The starting design is a 124-residue nanobody set against a mostly helical face of stage V sporulation protein S from Clostridia.

Target sequence: MLLKVSSKTEPKKLAGAILGAMRENGGSVELQAIGAGAVNQAVKAVAVAHRIMDEDDGRKIKVIPGFADVELRDRQVTAVKFTVFAS

Starting nanobody: DVQLVESGGGLVQPGGSLRLSCAASGFTSSINKMSWFRQAPGKEREFIGAIYVKAGVTYYAVSEKGRFTISRDNSKNTLYLQMNSLRPEDTAVYYCAARLRTRGYTPPDSYDYWGQGTLVTVSS

Computed backbone of the complex, before any changes:
């Protein structure tokens, strides 16, 4: 499952989406962020989700960063991709 | 002990809205997570969504398409489910559940307390 992140994304709301997606996808979700602002919000959301999951059931959230090329309307841009999973 | 009592169910026409309530009493300070489930006749119980009480963070089943909103009034220890644009397939018994804070690993979908349920019927 892929969640798109923007610089205006609220970290608490994205944290909820991460937790929801991980409940149903064997504990993994992908985040896509274009630009530094979106990357910041993605990392903050992961931190919120990790605190909640750790306090709830003791699982840790881990992240594998990477890149993806994506098409926006009239051009191709590089996004940062985060593979977020619990273990 | 924690006691959960759902209310607000009833008969509603397609396209209508309902707000369900779940009043929690007893040792409510230990509640970590509250959730809504539903069970239609002949089907398995279905997760709708949950709220982590301390953080105020909500999450929903991936299949949920934004018609339902979970909120909580901490001063009344009451969980709400706002249901909009109701359809006949939303007909079910709706259950509230609560999970206490634990120390150490606990299965992520386990809940310690359940309400009796409230029936929602969506029919013309």
């Amino acid at each position: 499952m892929l969640l798109k992140v923007s610089s205006k994304t609220e970290p608490k709301k994205l944290a909820g989406a991460i937790l929801g997606a991980m409940r149903e996808n064997g504990g993994s979700v992908e985040l896509q962020a274009i630009g530094a602002g979106a990357v910041n919000q993605a990392v903050k959301a992961v931190a919120v989700a990790h605190r909640i999951m750790d306090e709830d059931d003791g699982r840790k959230i881990k992240v594998i960063p990477g890149f993806a090329d994506v098409e926006l309307r009239d051009r191709q841009v590089t996004a940062v991709k985060f593979t977020v999973f619990a273990s | 002990d924690v006691q959960l009592v759902e209310s607000g169910g009833g008969l509603v026409q397609p396209g209508g809205s309902l707000r369900l309530s779940c009043a929690a009493s007893g040792f409510t300070s230990s509640i970590n997570k509250m959730s809504w489930f539903r069970q239609a006749p002949g089907k398995e119980r279905e997760f709708i969504g949950a709220i982590y009480v301390k953080a105020g963070v909500t999450y929903y089943a991936v299949s949920e398409k934004g018609r339902f909103t979970i909120s909580r009034d901490n001063s009344k220890n009451t969980l709400y489910l706002q249901m909009n644009s109701l359809r006949p397939e939303d007909t079910a018994v709706y259950y509230c559940a609560a999970r206490l804070r634990t120390r150490g690993y606990t299965p992520p979908d386990s809940y310690d307390y359940w309400g009796q349920g409230t029936l929602v019927t969506v029919s013309s």

Residues are numbered sequentially along each chain, not by an antibody scheme. All structures are computed, and every effect described comes from a model's assessment of the interface rather than from measurement.

The nanobody's CDR2 lies across the helices: Y52, A55 and V57 gather around target I52, while Y59 covers target G16, L19 and G20. Target D56 takes hydrogen bonds from binder N32 and Y52 and salt bridges from binder K33 and R99. In CDR3, Y105 rests against target D57 and R59, and D109 pairs with target R23. The framework adds F47 against target R23 and V62 against target M1 and E24.

## Variant 1: positions 99 and 106

Swapping R to Y at position 99 and T to L at position 106, both in CDR3, is predicted to weaken binding. Tyrosine cannot replace arginine's salt bridge to target D56, and leucine finds no lasting partner where threonine grazed target D57. The lost charge pair is a plausible cause, though the swaps are not separated. The starting design stays.

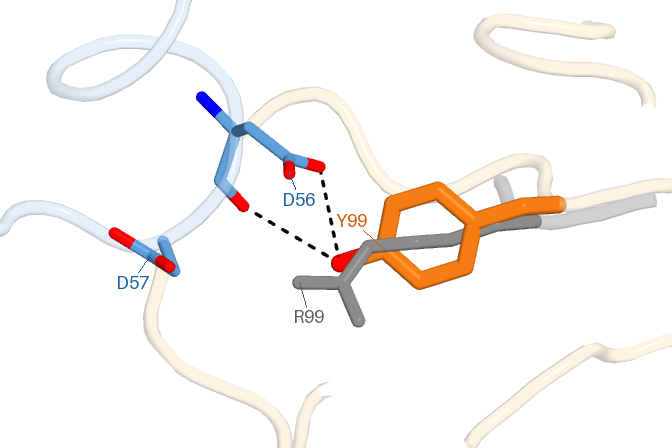
R to Y at position 99 beside target D56 and D57, with the old side chain gray, the new one orange and target residues blue. Only one of the repeated predictions is pictured each time, with dashes for its possible hydrogen bonds; only those that persist from model to model count as bonds in the text.

## Variant 2: position 55

A to Q at position 55, in CDR2, leaves predicted binding about the same. Glutamine stays against target I52 and adds hydrogen bonds to target E55 and, through its backbone, target K12. Binder K54 also pairs with target E55. Such polar bonds may only repay the cost of displacing water, and the swap is not kept.

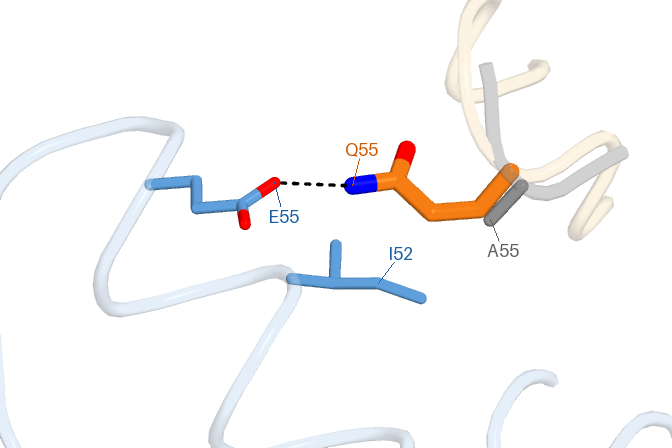
A to Q at position 55, with target I52 and E55.

## Variant 3: position 108

P to F at position 108, in CDR3, is predicted to improve binding. Proline only brushes target R59, whereas phenylalanine lies against target M22, R23 and M53. Methionines and the hydrocarbon stem of arginine suit an aromatic ring, which probably explains the gain. Elsewhere, binder K54 gains a salt bridge to target E55 as binder K33 loses its own to target D56. This becomes the best design so far.

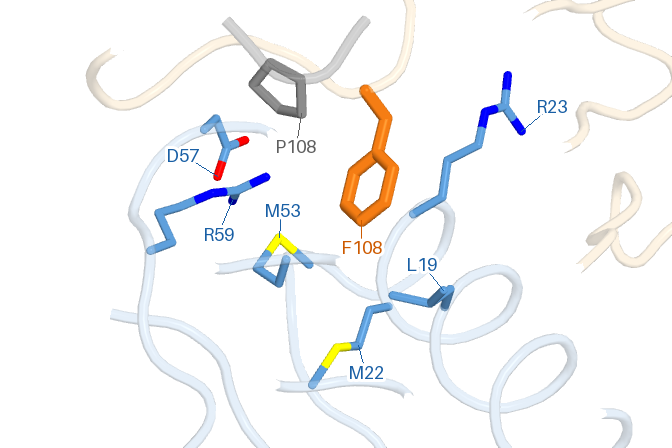
P to F at position 108, with target M22, R23, M53 and R59.

## Variant 4: positions 58 and 109

With T to I at position 58 in CDR2 and D to S at position 109 in CDR3, the predicted effect is negative. Either residue at 58 merely skims target G16. Serine gives up the salt bridge to target R23, the likelier source of harm. Binder F108 also loses target M22, although binder V57 and Y59 gain some packing. Neither swap is retained.

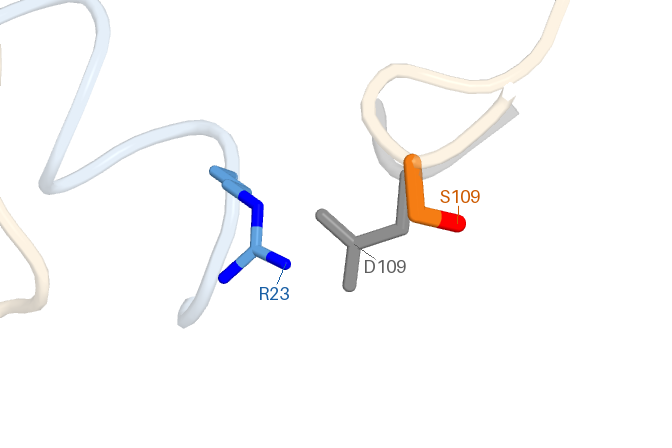
D to S at position 109, with target R23.

## Variant 5: positions 32 and 108

A variant with N to H at position 32 in CDR1 and F to R at position 108 is expected to be a weaker binder. Histidine trades a hydrogen bond to target D56 for contact with target E55. Arginine forfeits the ring's packing against target M22, R23 and M53 and brings positive charge near target R59. Lost packing and repulsion could both contribute, and the pair is dropped.

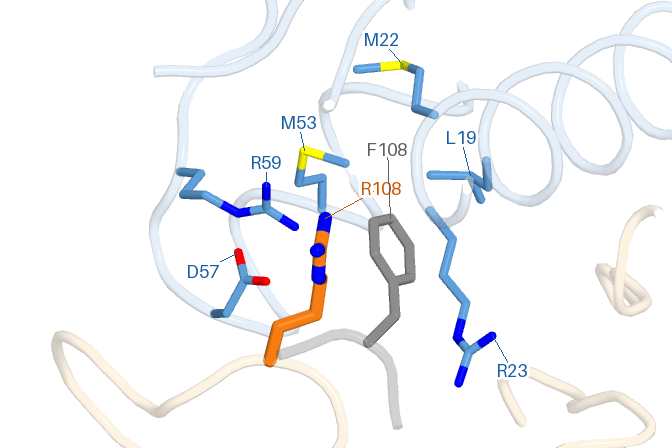
F to R at position 108, with target M22, R23, M53 and R59.

## Variant 6: position 55

A to Q at position 55, now alongside binder F108, has essentially no predicted effect. Alanine here already touches target I52 and bonds through its backbone to target K12, so glutamine adds only a hydrogen bond to target E55. That bond appears to be worth little, and alanine stays.

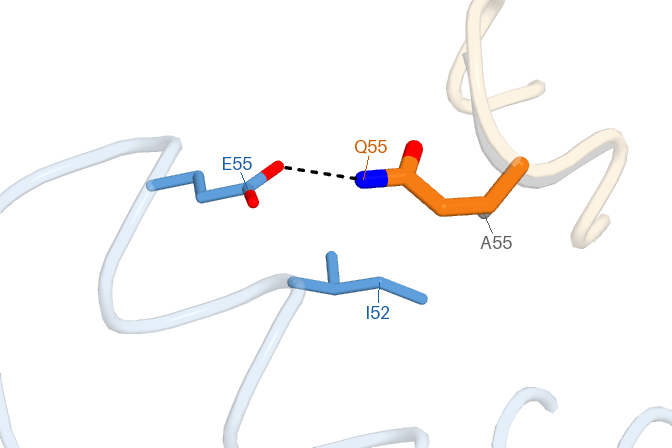
A to Q at position 55, beside target I52 and E55.

## Variant 7: position 52

Y to D at position 52, in CDR2, is predicted to impair binding severely. Tyrosine spans target L19, I52 and D56 and hydrogen-bonds to the last. Aspartate keeps only the packing with target I52 and sets a negative charge near target E55 and D56. Repulsion probably compounds the loss of the ring, despite new contacts between other binder residues and target D56. Tyrosine is retained.

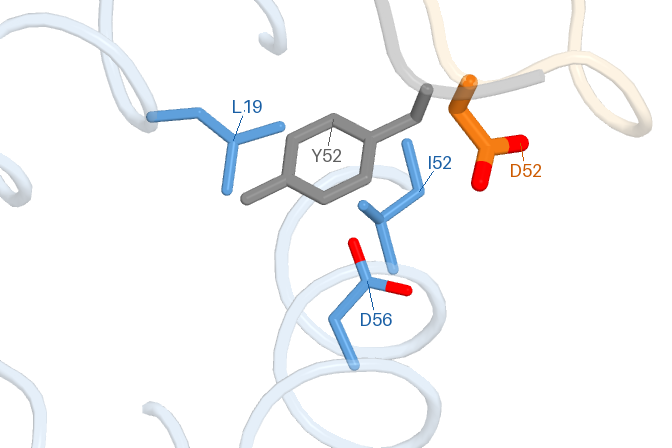
Y to D at position 52, with target L19, I52 and D56.

## Variant 8: position 101

R to K at position 101, in CDR3, is predicted to strengthen binding. Arginine has no stable target contact and lysine only grazes target E55, so direct contacts do not explain the result.

The surrounding network does shift. Binder N32 now rests on target D56 and bonds to its backbone instead of its side chain, binder Y52 moves its hydrogen bond to target D57, and binder R99 loses its salt bridge to target D56. K101 joins F108 in the best design so far.

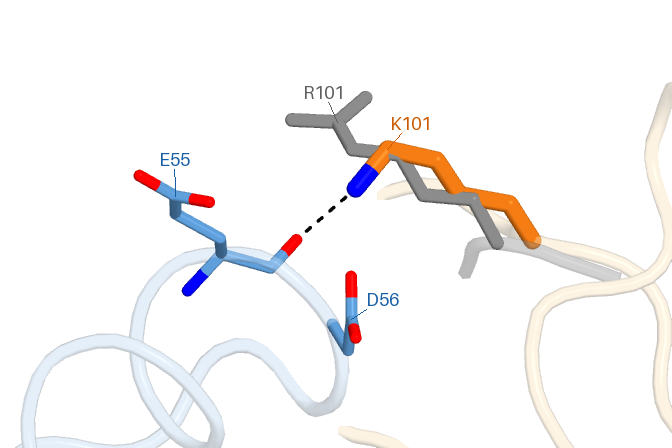
R to K at position 101, with target E55 and D56.

## Variant 9: positions 55 and 106

The predicted effect of A to I at position 55 with T to V at position 106 is negative. Isoleucine merely repeats alanine's contacts with target K12 and I52. Threonine by now shares a backbone-to-backbone hydrogen bond with target D57, which is absent with valine. Binder N32 and K54 also lose polar links to the target. These losses may matter, but neither swap can be blamed alone, and neither is kept.

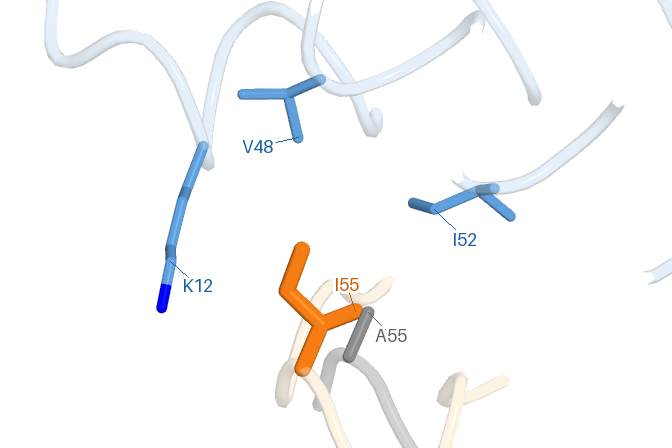
A to I at position 55, with target K12, V48 and I52.

## Variant 10: position 59

Swapping Y to W at position 59, in CDR2, is predicted to weaken binding greatly. Tryptophan covers target G16, L19 and G20 as tyrosine does and also reaches target R23, while the bonds around target D56 and D57 rearrange. The contacts give no clear explanation. The glycines let a ring come close to the helix, so a larger ring may shift the binder's seating. Tyrosine stays.

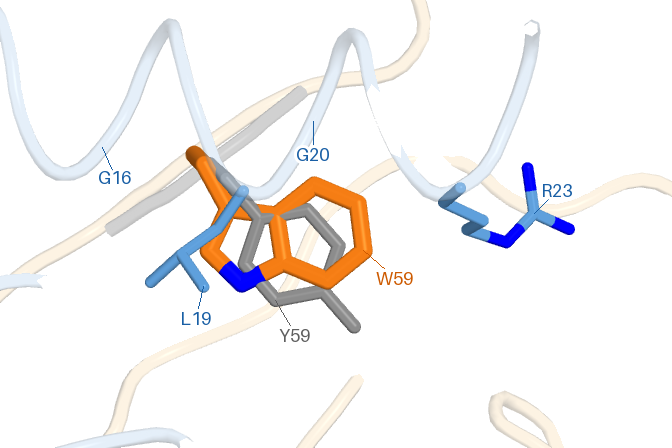
Y to W at position 59, with target G16, L19, G20 and R23.

## Variant 11: position 55

With A to E at position 55, the nanobody is expected to be a weaker binder. Contacts with target K12 and I52 persist, but the new carboxylate lies near target E55 and D56. Since the similarly sized, neutral glutamine is tolerated in earlier variants, charge repulsion is the likely cause. The swap is discarded.

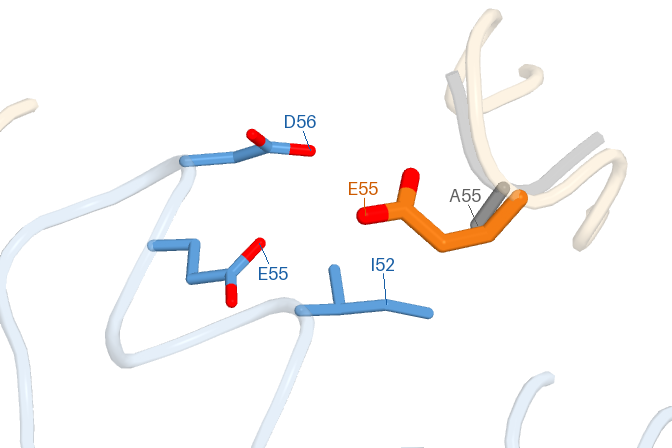
A to E at position 55, with target I52, E55 and D56.

## Variant 12: positions 52 and 108

Together, Y to I at position 52 and F to Q at position 108 have a strongly negative predicted effect. Isoleucine holds only target I52, giving up target L19, D56 and D57. Glutamine holds target R23 but neither methionine. Removing both rings probably strips away too much close packing, though each one's share is unknown. Both aromatics remain in the best design so far.

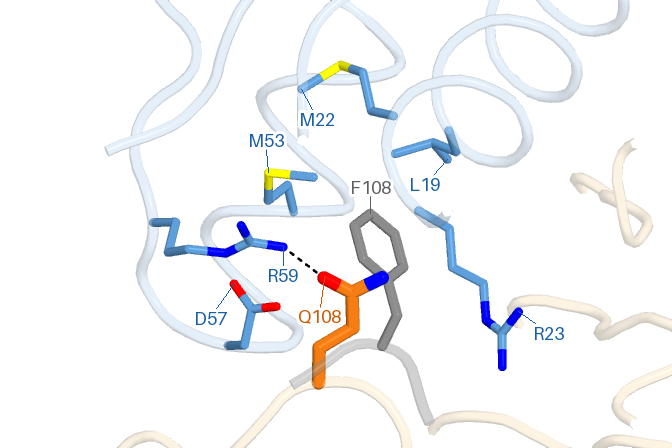
F to Q at position 108, with target M22, R23 and M53.

## Variant 13: position 106

T to G at position 106 is predicted to impair binding sharply. The backbone hydrogen bond with target D57 disappears, and nearby binder Y105 and F108 lose target R59 and M22, respectively. Glycine has the atoms to make that bond, so its flexibility may be letting the loop drift from a useful shape. The swap is not carried forward.

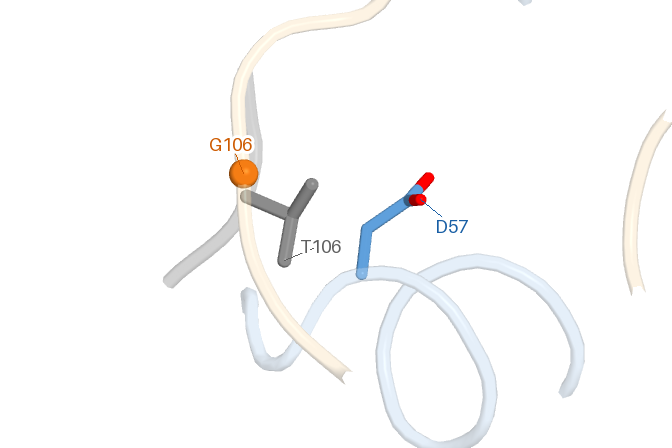
T to G at position 106, with target D57.

## Variant 14: position 109

On its own, D to S at position 109 yields what is expected to be a much weaker binder. Serine hydrogen-bonds to target R23, but the salt bridge is gone, with no other contact changing. This suggests that the negative charge itself matters here, and aspartate stays.

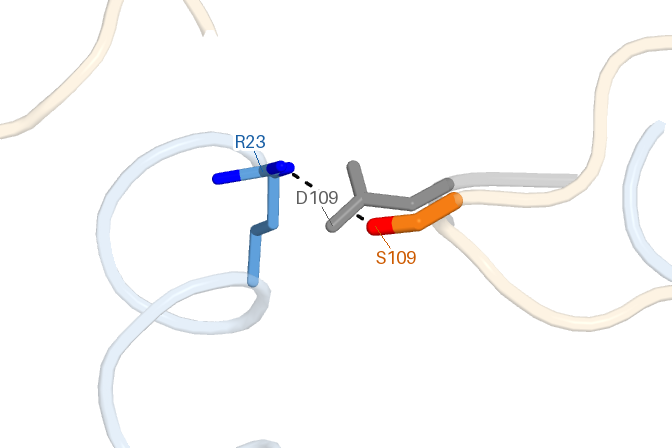
D to S at position 109, beside target R23.

## Variant 15: position 32

Predicted binding is about unchanged by N to R at position 32. Both residues lie against target D56, with arginine forming a salt bridge in place of asparagine's hydrogen bond to the target backbone. The exchange seems roughly even, and asparagine is kept.

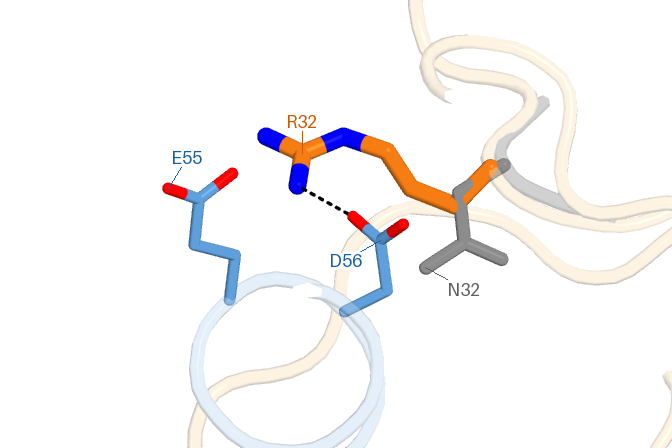
N to R at position 32, with target E55 and D56.

## Variant 16: positions 57 and 106

For V to Q at position 57 in CDR2 with T to Q at position 106, the predicted effect is positive. Binder Q57 stays on target I52 and replaces valine's packing against target K12 with a hydrogen bond to that residue's backbone. Binder Q106 preserves the backbone bond with target D57 and also lies against it.

Binder F108 gains target R59, while a few contacts lapse, including that of binder Y52 with target L19. Glutamine's reach may help at either site, but neither swap is tested alone. Both enter the best design so far.

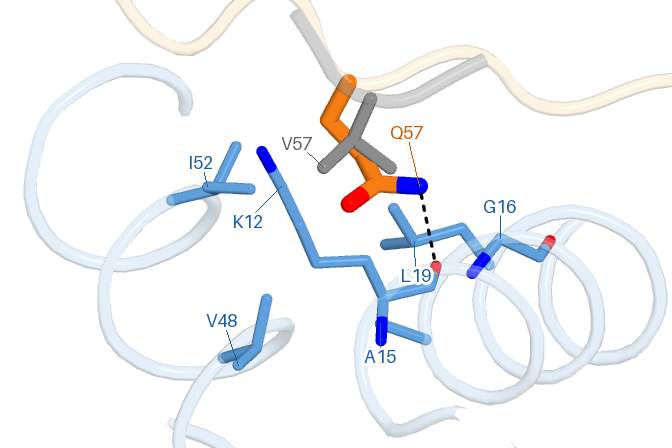
V to Q at position 57, with target K12, A15, G16 and I52.

## Variant 17: positions 32 and 109

Combining N to M at position 32 with D to T at position 109 is predicted to weaken binding greatly. Methionine touches target D56 without bonding to its backbone, and threonine touches target R23 without a salt bridge. Binder Y52 and R99 also lose hydrogen bonds to the target. The missing charge at 109 probably contributes, as in variant 14, and both swaps are set aside.

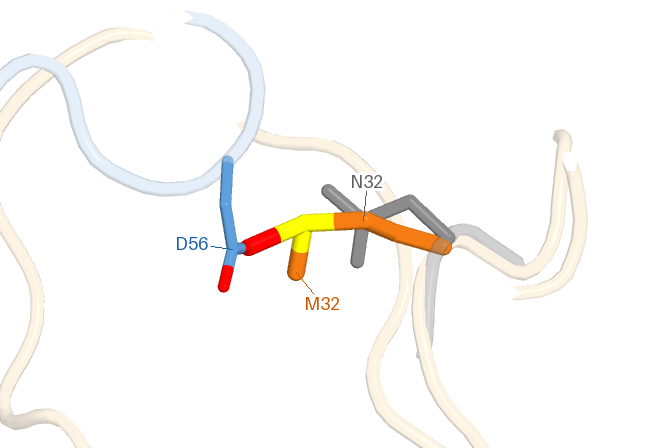
N to M at position 32, with target D56.

## What the target wants

The best design overall is variant 16, which carries V to Q at position 57, R to K at position 101, T to Q at position 106 and P to F at position 108. It is expected to be a much stronger binder than the starting design, and its interface is modelled with confidence.

Final nanobody: DVQLVESGGGLVQPGGSLRLSCAASGFTSSINKMSWFRQAPGKEREFIGAIYVKAGQTYYAVSEKGRFTISRDNSKNTLYLQMNSLRPEDTAVYYCAARLKTRGYQPFDSYDYWGQGTLVTVSS

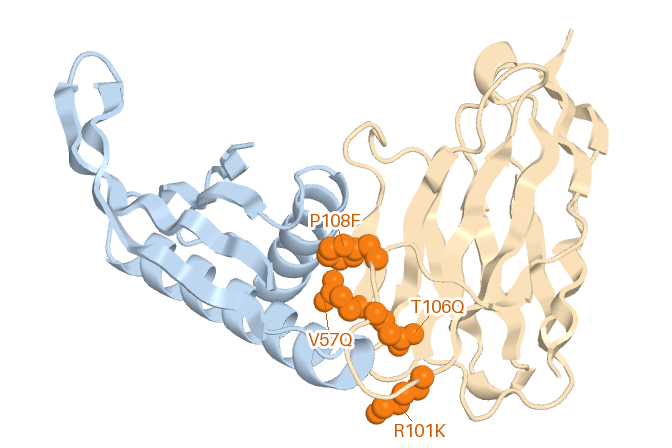
The final complex, with the target pale blue, the binder pale orange and side chains that differ from the start as orange spheres.

The predictions favor an interface carried by aromatic rings and a well-placed charge: binder Y52 against target I52, D56 and D57, binder Y59 over target G16, L19 and G20, binder F108 against target M22, R23 and M53, and binder D109 paired with target R23. Around these, they favor glutamines at binder positions 57 and 106, judged as a pair, with the backbone bond from 106 to target D57 intact. Lysine is preferred to arginine at 101 for reasons that remain unclear, while arginine at 32 and glutamine at 55 are tolerated without benefit.

They argue against acidic side chains at binder positions 52 and 55, which face the target's own acidic stretch. They also disfavor tryptophan at 59, glycine at 106, losing the ring at 108 and neutralizing the charge at 109.